# Substitutions in a nanobody against TD and POZ domain-containing protein 1

A helical surface that mixes hydrophobic side chains with serines and charged groups poses a chemical problem: a binder has to cover the nonpolar part without stranding polar groups away from water. The site studied here, on TD and POZ domain-containing protein 1 from Araneoidea, was a surface of this kind. Every structure and binding outcome below was predicted by computation, not measured.

Target sequence: MLQFMYTADHRDLRWNSACQLYEAADKYEILSLKKICSSFLVSDLSVTNACELLDLFDMHQDADEKQVVQNFILKRDAEVFNSEEWKRFIETNTKLAADTMVLKYKK

Starting nanobody: EVQLQESGGGLVQAGGSLRLSCAASGRTSGTREMGWFRQAPGKEREFVAEIIWLSGTTYYADSVKGRFTISRDNAKNTVYLQMNSLKPEDTAVYYCAADRNFKIDPDYWGQGTQVTVSS

Predicted starting complex, target first:
Amino acid sequence: MLQFMYTADHRDLRWNSACQLYEAADKYEILSLKKICSSFLVSDLSVTNACELLDLFDMHQDADEKQVVQNFILKRDAEVFNSEEWKRFIETNTKLAADTMVLKYKK
Amino acid sequence: EVQLQESGGGLVQAGGSLRLSCAASGRTSGTREMGWFRQAPGKEREFVAEIIWLSGTTYYADSVKGRFTISRDNAKNTVYLQMNSLKPEDTAVYYCAADRNFKIDPDYWGQGTQVTVSS
């Protein structure tokens, strides 16, 4: 797994594998593995994957990592809110998108 | 924790170039982004550029796009800011910053390096 993380040619495979492993670690309550996977996913955050990761952490009730992804989204709000990924996210995850946008005005 | 030291500032004529460096030392594991901010006299500190450490993805303020380039050297734990086509408006103290959680206000700051662009 770690060797995979360092090759650019396998970035999509690393991301998908980390998501699957995160979900498995959550299901089987392997907290150290869950943290390793979430840390990797957060370290690879981008405008194009932020919505997917926000949904993943919300679905698995990972409040701390969810907040980190929301920090990223609000920090990059001009790029994220104008992205095609965000437009689709509003349609598919309307409440989560709205809750995230409201954070911009709460500090 | 993480200690940041900037270098490469100085006086340059408009249209010239400078390269800033920021060496990170101490507990650098867990750092997710590093970048540059600047503060001109009497103004608030503003974002300039940043790089996400693992992915290498870069972000720039609109005022510097196309003129400034941020990069990193993994072996040296160092980030660089290549500043081309400098304008008097770029005159400021430039601060290196690092963060673990993508916070708007980074956790770690250098002491700053002065960049002065004369007309």

Residues were numbered sequentially along each chain, not by an antibody scheme. In the starting model, F102 of the nanobody's CDR3 lay against target V42, L45, V68 and F72, while its neighbours N101, K103 and I104 met target V68, N71 and K75. From CDR1, R32 touched target V42 and E33 paired with target K75. From CDR2, E50 formed salt bridges with target K75 and R76, L54 rested on target S43, and Y59 lay along target R76 and E79.

Each mutant was built on and compared with the baseline, meaning the best design up to that point.

## R32Q/N101F

Predicted affinity was lower for R32Q/N101F than for the starting nanobody, which remained the baseline. Binder R32 had touched target V42, and binder N101 had contacted target V68 while making a backbone hydrogen bond to target N71. The substitutions removed a charge from one loop and added a bulky ring to another. The mutant could not be placed reliably, so contacts could not show which change mattered.

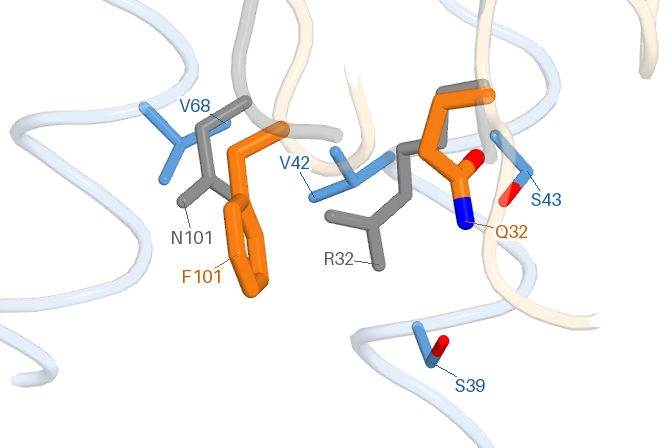
R32Q/N101F laid onto the earlier design's pose, with old side chains in gray, new ones in orange, and target S39, V42, S43 and V68 in blue. Each close-up shows one of several predicted models, with close polar atoms joined by dashes; some don't hold up in repeat predictions, and the text doesn't count them.

## L54Y

L54Y was expected to help, and it became the baseline. Leucine had reached only target S43, whereas tyrosine covered both S43 and D44. Elsewhere, binder F102 picked up contact with target N71. A longer side chain with a polar tip may have suited this polar stretch better than a purely hydrocarbon one.

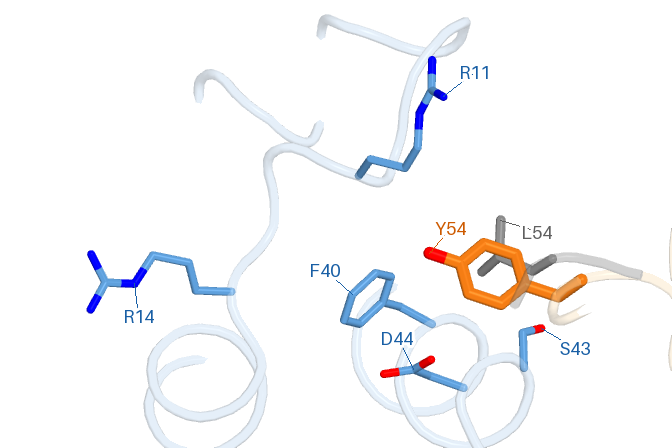
L54Y with target R11, R14, F40, S43 and D44.

## R32S/Y59S

R32S/Y59S gave a much lower predicted affinity and was dropped. In the baseline, binder R32 leaned on target V42 and binder Y59 on target R76. Serine was probably too short to reach either partner, although no dependable model of the complex emerged and the two effects could not be separated.

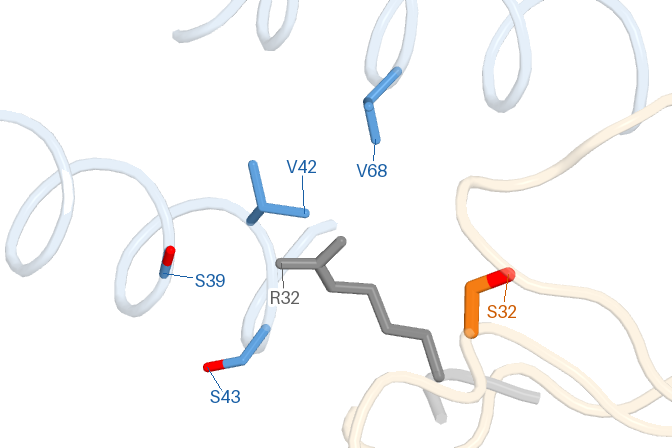
R32S with target S39, V42, S43 and V68.

## R32H/K103Y

The pair R32H/K103Y was expected to hurt badly, leaving the baseline unchanged. Histidine offered less reach and usually less charge than the arginine that had met target V42. Binder K103 had made a backbone hydrogen bond to target K75, which tyrosine could in principle have kept. With the mutant's placement uncertain, the cause of the loss stayed unresolved.

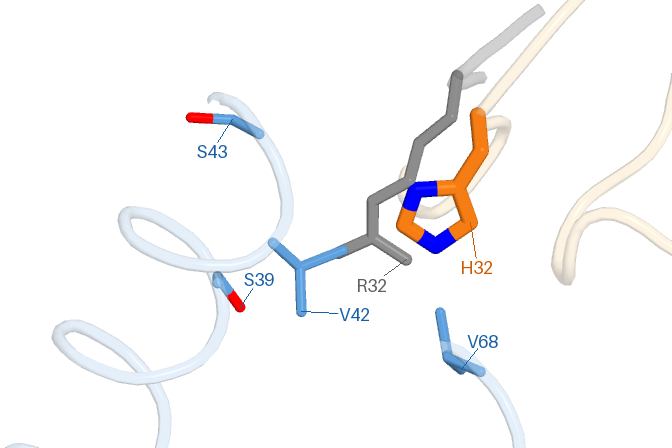
R32H with target S39, V42, S43 and V68.

## E33Y/Y59F

Predicted affinity fell with E33Y/Y59F, and neither substitution was kept. E33Y removed the carboxylate that had paired with target K75, while Y59F took the hydroxyl off a ring lying against target R76. Losing the salt bridge was a plausible cost, but neither change was tried alone and the mutant's binding geometry was uncertain.

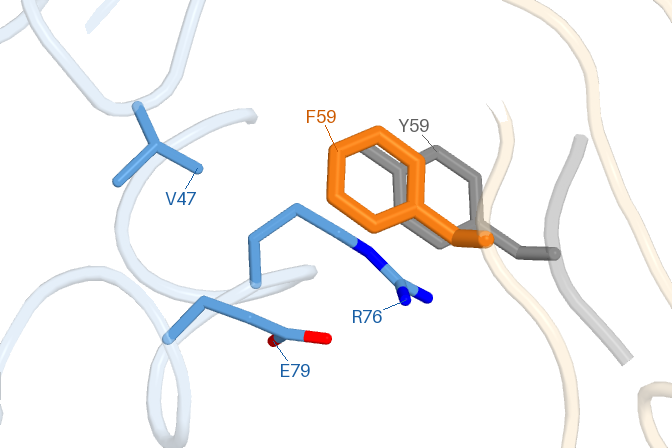
Y59F with target V47, R76 and E79.

## F102Y

F102Y gave a much higher predicted affinity and was carried forward. In the baseline, the phenylalanine sat against target L45, V68, N71 and F72. Tyrosine kept those contacts, reached target V42 and formed a hydrogen bond to its backbone. The hydroxyl apparently found a polar partner at the edge of the hydrophobic patch without sacrificing the ring's fit.

The effect extended to CDR1. Binder R32 gained a hydrogen bond to the backbone of target S39 and contact with target S43, and binder E33 gained a salt bridge with target R76, suggesting that the whole nanobody was better seated.

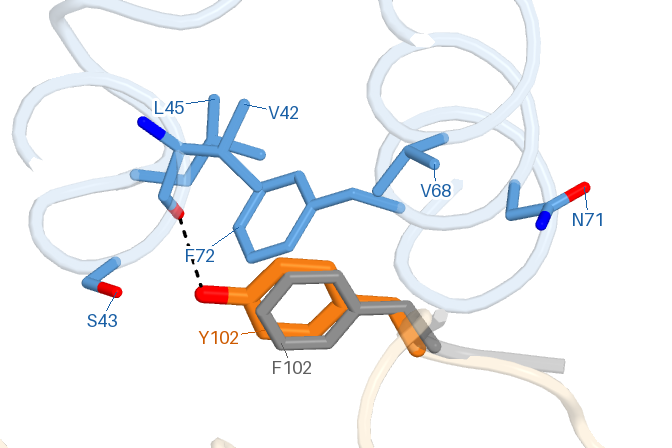
F102Y with target V42, S43, L45, V68, N71 and F72.

## R32K

R32K lowered predicted affinity sharply, so arginine stayed. In this baseline, binder R32 hydrogen-bonded to target S39 and S43 and to the S39 backbone. Lysine still lay against target V42 and S43 but made none of those bonds. Because the charge was conserved, the loss pointed to the guanidinium group, whose flat array of donors can serve several oxygens at once.

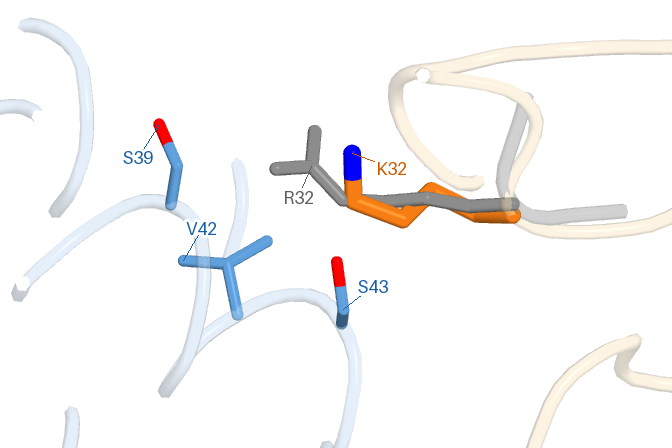
R32K with target S39, V42 and S43.

## E50Y

With E50Y, predicted affinity was essentially unchanged, and the baseline kept its glutamate. Salt bridges with target K75 and R76 gave way to a tyrosine resting against K75. The new packing may have offset the lost charge pairing, or those bridges may have been worth little once the cost of shedding water was paid.

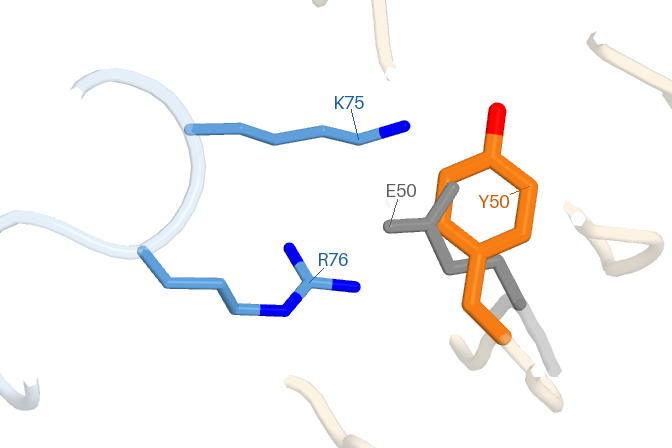
E50Y with target K75 and R76.

## I52W

I52W was expected to hurt severely and was discarded. Binder I52 had only grazed target F72, and the tryptophan mutant yielded no trustworthy bound arrangement. Light contact need not mean spare room: the large indole may have crowded the target or the nanobody's own loops.

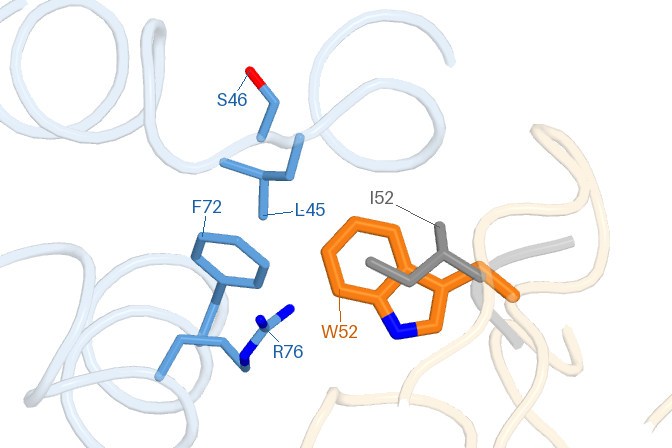
I52W with target L45, S46, F72 and R76.

## R32S

On its own, R32S left predicted affinity far below the baseline and was not retained. Serine made no lasting contact with the target, giving up arginine's hydrogen bonds to target S39 and S43 and its packing against V42 and S43. A new salt bridge between binder D99 and target K75 did not make up the difference. Together with R32K, this suggested that the position needed both reach and arginine's hydrogen-bonding head.

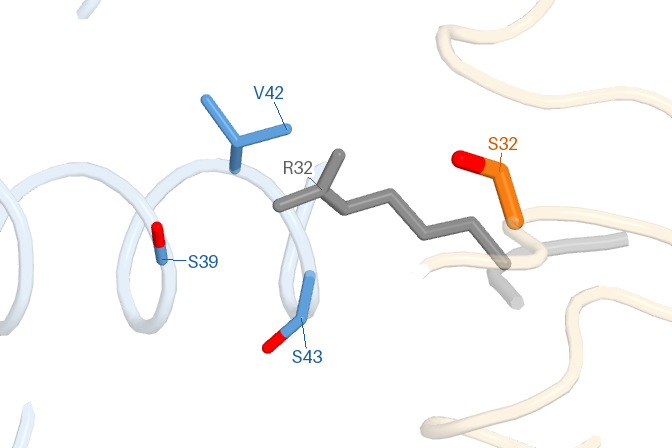
R32S with target S39, V42 and S43.

## T31I/Y59W

Predicted affinity was higher with T31I/Y59W, and both substitutions entered the baseline. Binder position 31 had no persistent target contact as either threonine or isoleucine. At position 59, tyrosine had rested on target R76, whereas tryptophan spanned target F72 and R76 and hydrogen-bonded to target E79. The indole's broad face and NH donor made Y59W the likelier contributor, though no mutant isolated it.

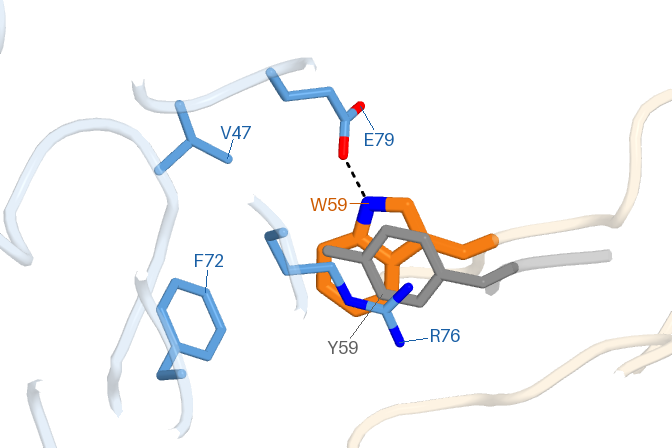
Y59W with target V47, F72, R76 and E79.

## R32K/Y102I

R32K/Y102I brought a large drop in predicted affinity, and the baseline stood. Lysine had already failed to reproduce the bonds from binder R32 to target S39 and S43. Isoleucine lacked both the ring that covered the hydrophobic patch and the hydroxyl that, in this baseline, bonded to the backbone of target V42 and S43. The complex could not be modelled with confidence, and this mutant did not reveal each substitution's share.

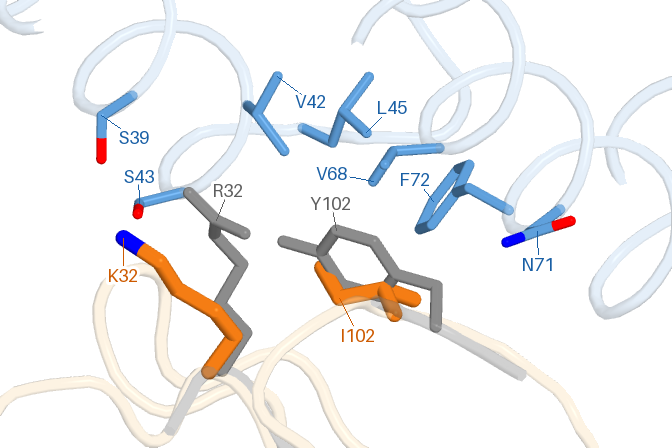
R32K/Y102I laid onto the earlier design's pose, with target S39, V42, S43, L45, V68, N71 and F72.

## I52L/Y54E

Together, I52L/Y54E were expected to help, and the mutant became the baseline. Binder L52 brushed target L45 and F72 much as isoleucine had, without the faint contact with S43. Binder E54 lay against target S43 like the tyrosine before it. Meanwhile, binder E33 lost its salt bridge with target R76, and binder W59 lost contact with target F72.

These contacts did not explain the gain. Glutamate might have been drawn toward nearby target R11 and R14, but no such salt bridge appeared, and the leucine could equally have contributed.

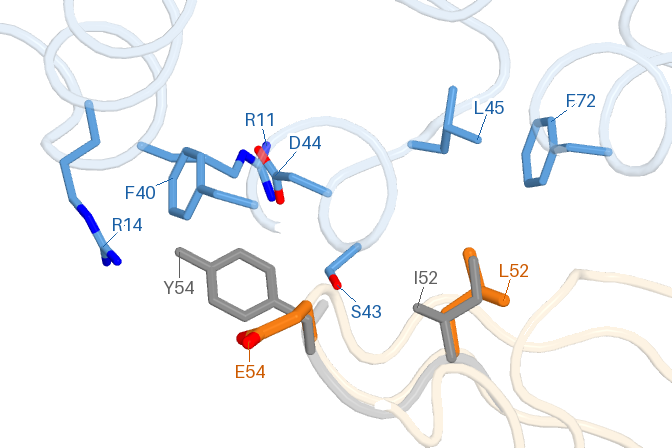
I52L/Y54E with target R11, R14, F40, S43, D44, L45 and F72.

## Y102I

Predicted affinity was far lower for Y102I alone, so tyrosine was retained. Isoleucine touched target V68 and F72 but lost V42, L45 and N71, along with the hydrogen bond to the V42 backbone. Binder R32 also gave up its hydrogen bonds to target S39 and S43 and paired with target E65 instead. The tyrosine therefore seemed to support the CDR1 contacts as well as its own.

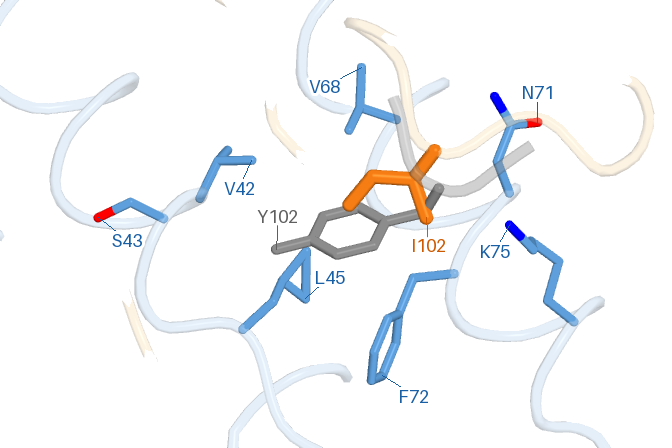
Y102I with target V42, S43, L45, V68, N71, F72 and K75.

## L52F/N101T

L52F/N101T was expected to hurt greatly and was set aside. Binder T101 preserved asparagine's contact with target V68 and the backbone hydrogen bond to target N71, while F52 pressed more fully against target F72 than leucine had. However, binder R32 lost its bond to the target S39 backbone and its packing against S43, and binder W59 lost its bond to target E79. Extra bulk at position 52 may have shifted the interface, consistent with I52W, but a cost from N101T could not be excluded.

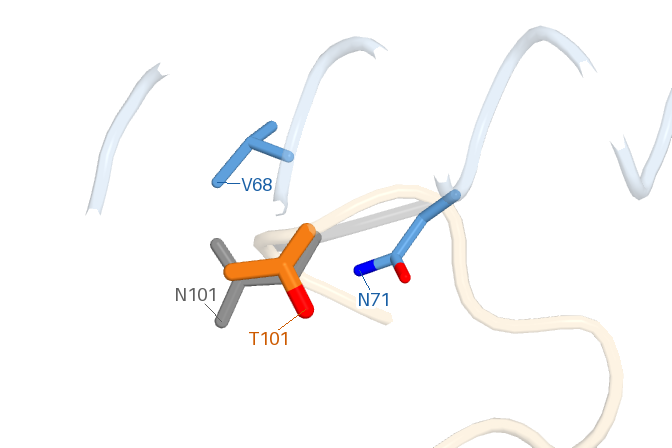
N101T with target V68 and N71.

## Y102M

Y102M reduced predicted affinity by a wide margin and was not adopted. Methionine contacted target V68 and F72 and made a backbone hydrogen bond to target K75, but lost tyrosine's hold on target V42, L45 and N71. Binder W59 regained target F72, while binder R32 again traded its bonds to the serines for a salt bridge with target E65. Neither a branched nor a flexible hydrophobic side chain appeared able to replace the hydroxyl-bearing ring.

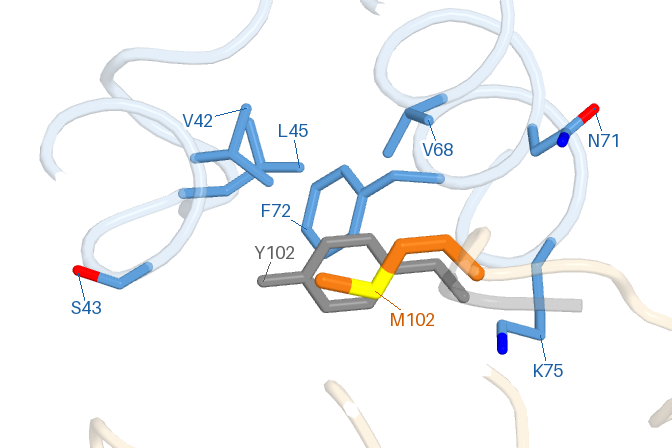
Y102M with target V42, S43, L45, V68, N71, F72 and K75.

## T31I/I52L/L54E/Y59W/F102Y

The best design overall was the baseline reached with I52L/Y54E, which differed from the start by T31I/I52L/L54E/Y59W/F102Y. Its predicted affinity was far higher than that of the starting nanobody, and its interface was modelled with confidence.

Final nanobody: EVQLQESGGGLVQAGGSLRLSCAASGRTSGIREMGWFRQAPGKEREFVAEILWESGTTWYADSVKGRFTISRDNAKNTVYLQMNSLKPEDTAVYYCAADRNYKIDPDYWGQGTQVTVSS

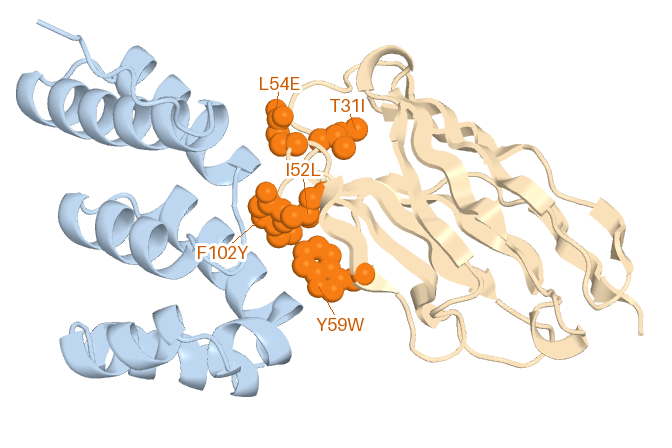
The whole final complex, with the target in pale blue, the nanobody in pale orange, and side chains that differ from the start as orange spheres.

## What the target wanted from a binder

The predictions most clearly favored tyrosine at binder position 102 and arginine at 32. The tyrosine covered the patch around target V42, L45, V68 and F72 while bonding to the target backbone, and the arginine bonded to target S39 and S43. The two appeared to work together.

Around them, the models favored binder W59 against target R76 and E79, E54 beside target S43, and a modest aliphatic residue at 52, although the final choices there all arrived in paired substitutions. Binder N101 and K103 supplied backbone hydrogen bonds, and I104 rested on target K75. Binder E33 and E50 complemented the basic patch at target K75 and R76, with tyrosine tolerated at 50.

The predictions disfavored replacing R32, even with lysine, putting isoleucine or methionine at 102, and placing a large aromatic ring at 52. At positions 32 and 102, matching charge or hydrophobicity was not enough: the preferred side chains both fitted the surface and delivered a hydrogen bond to it.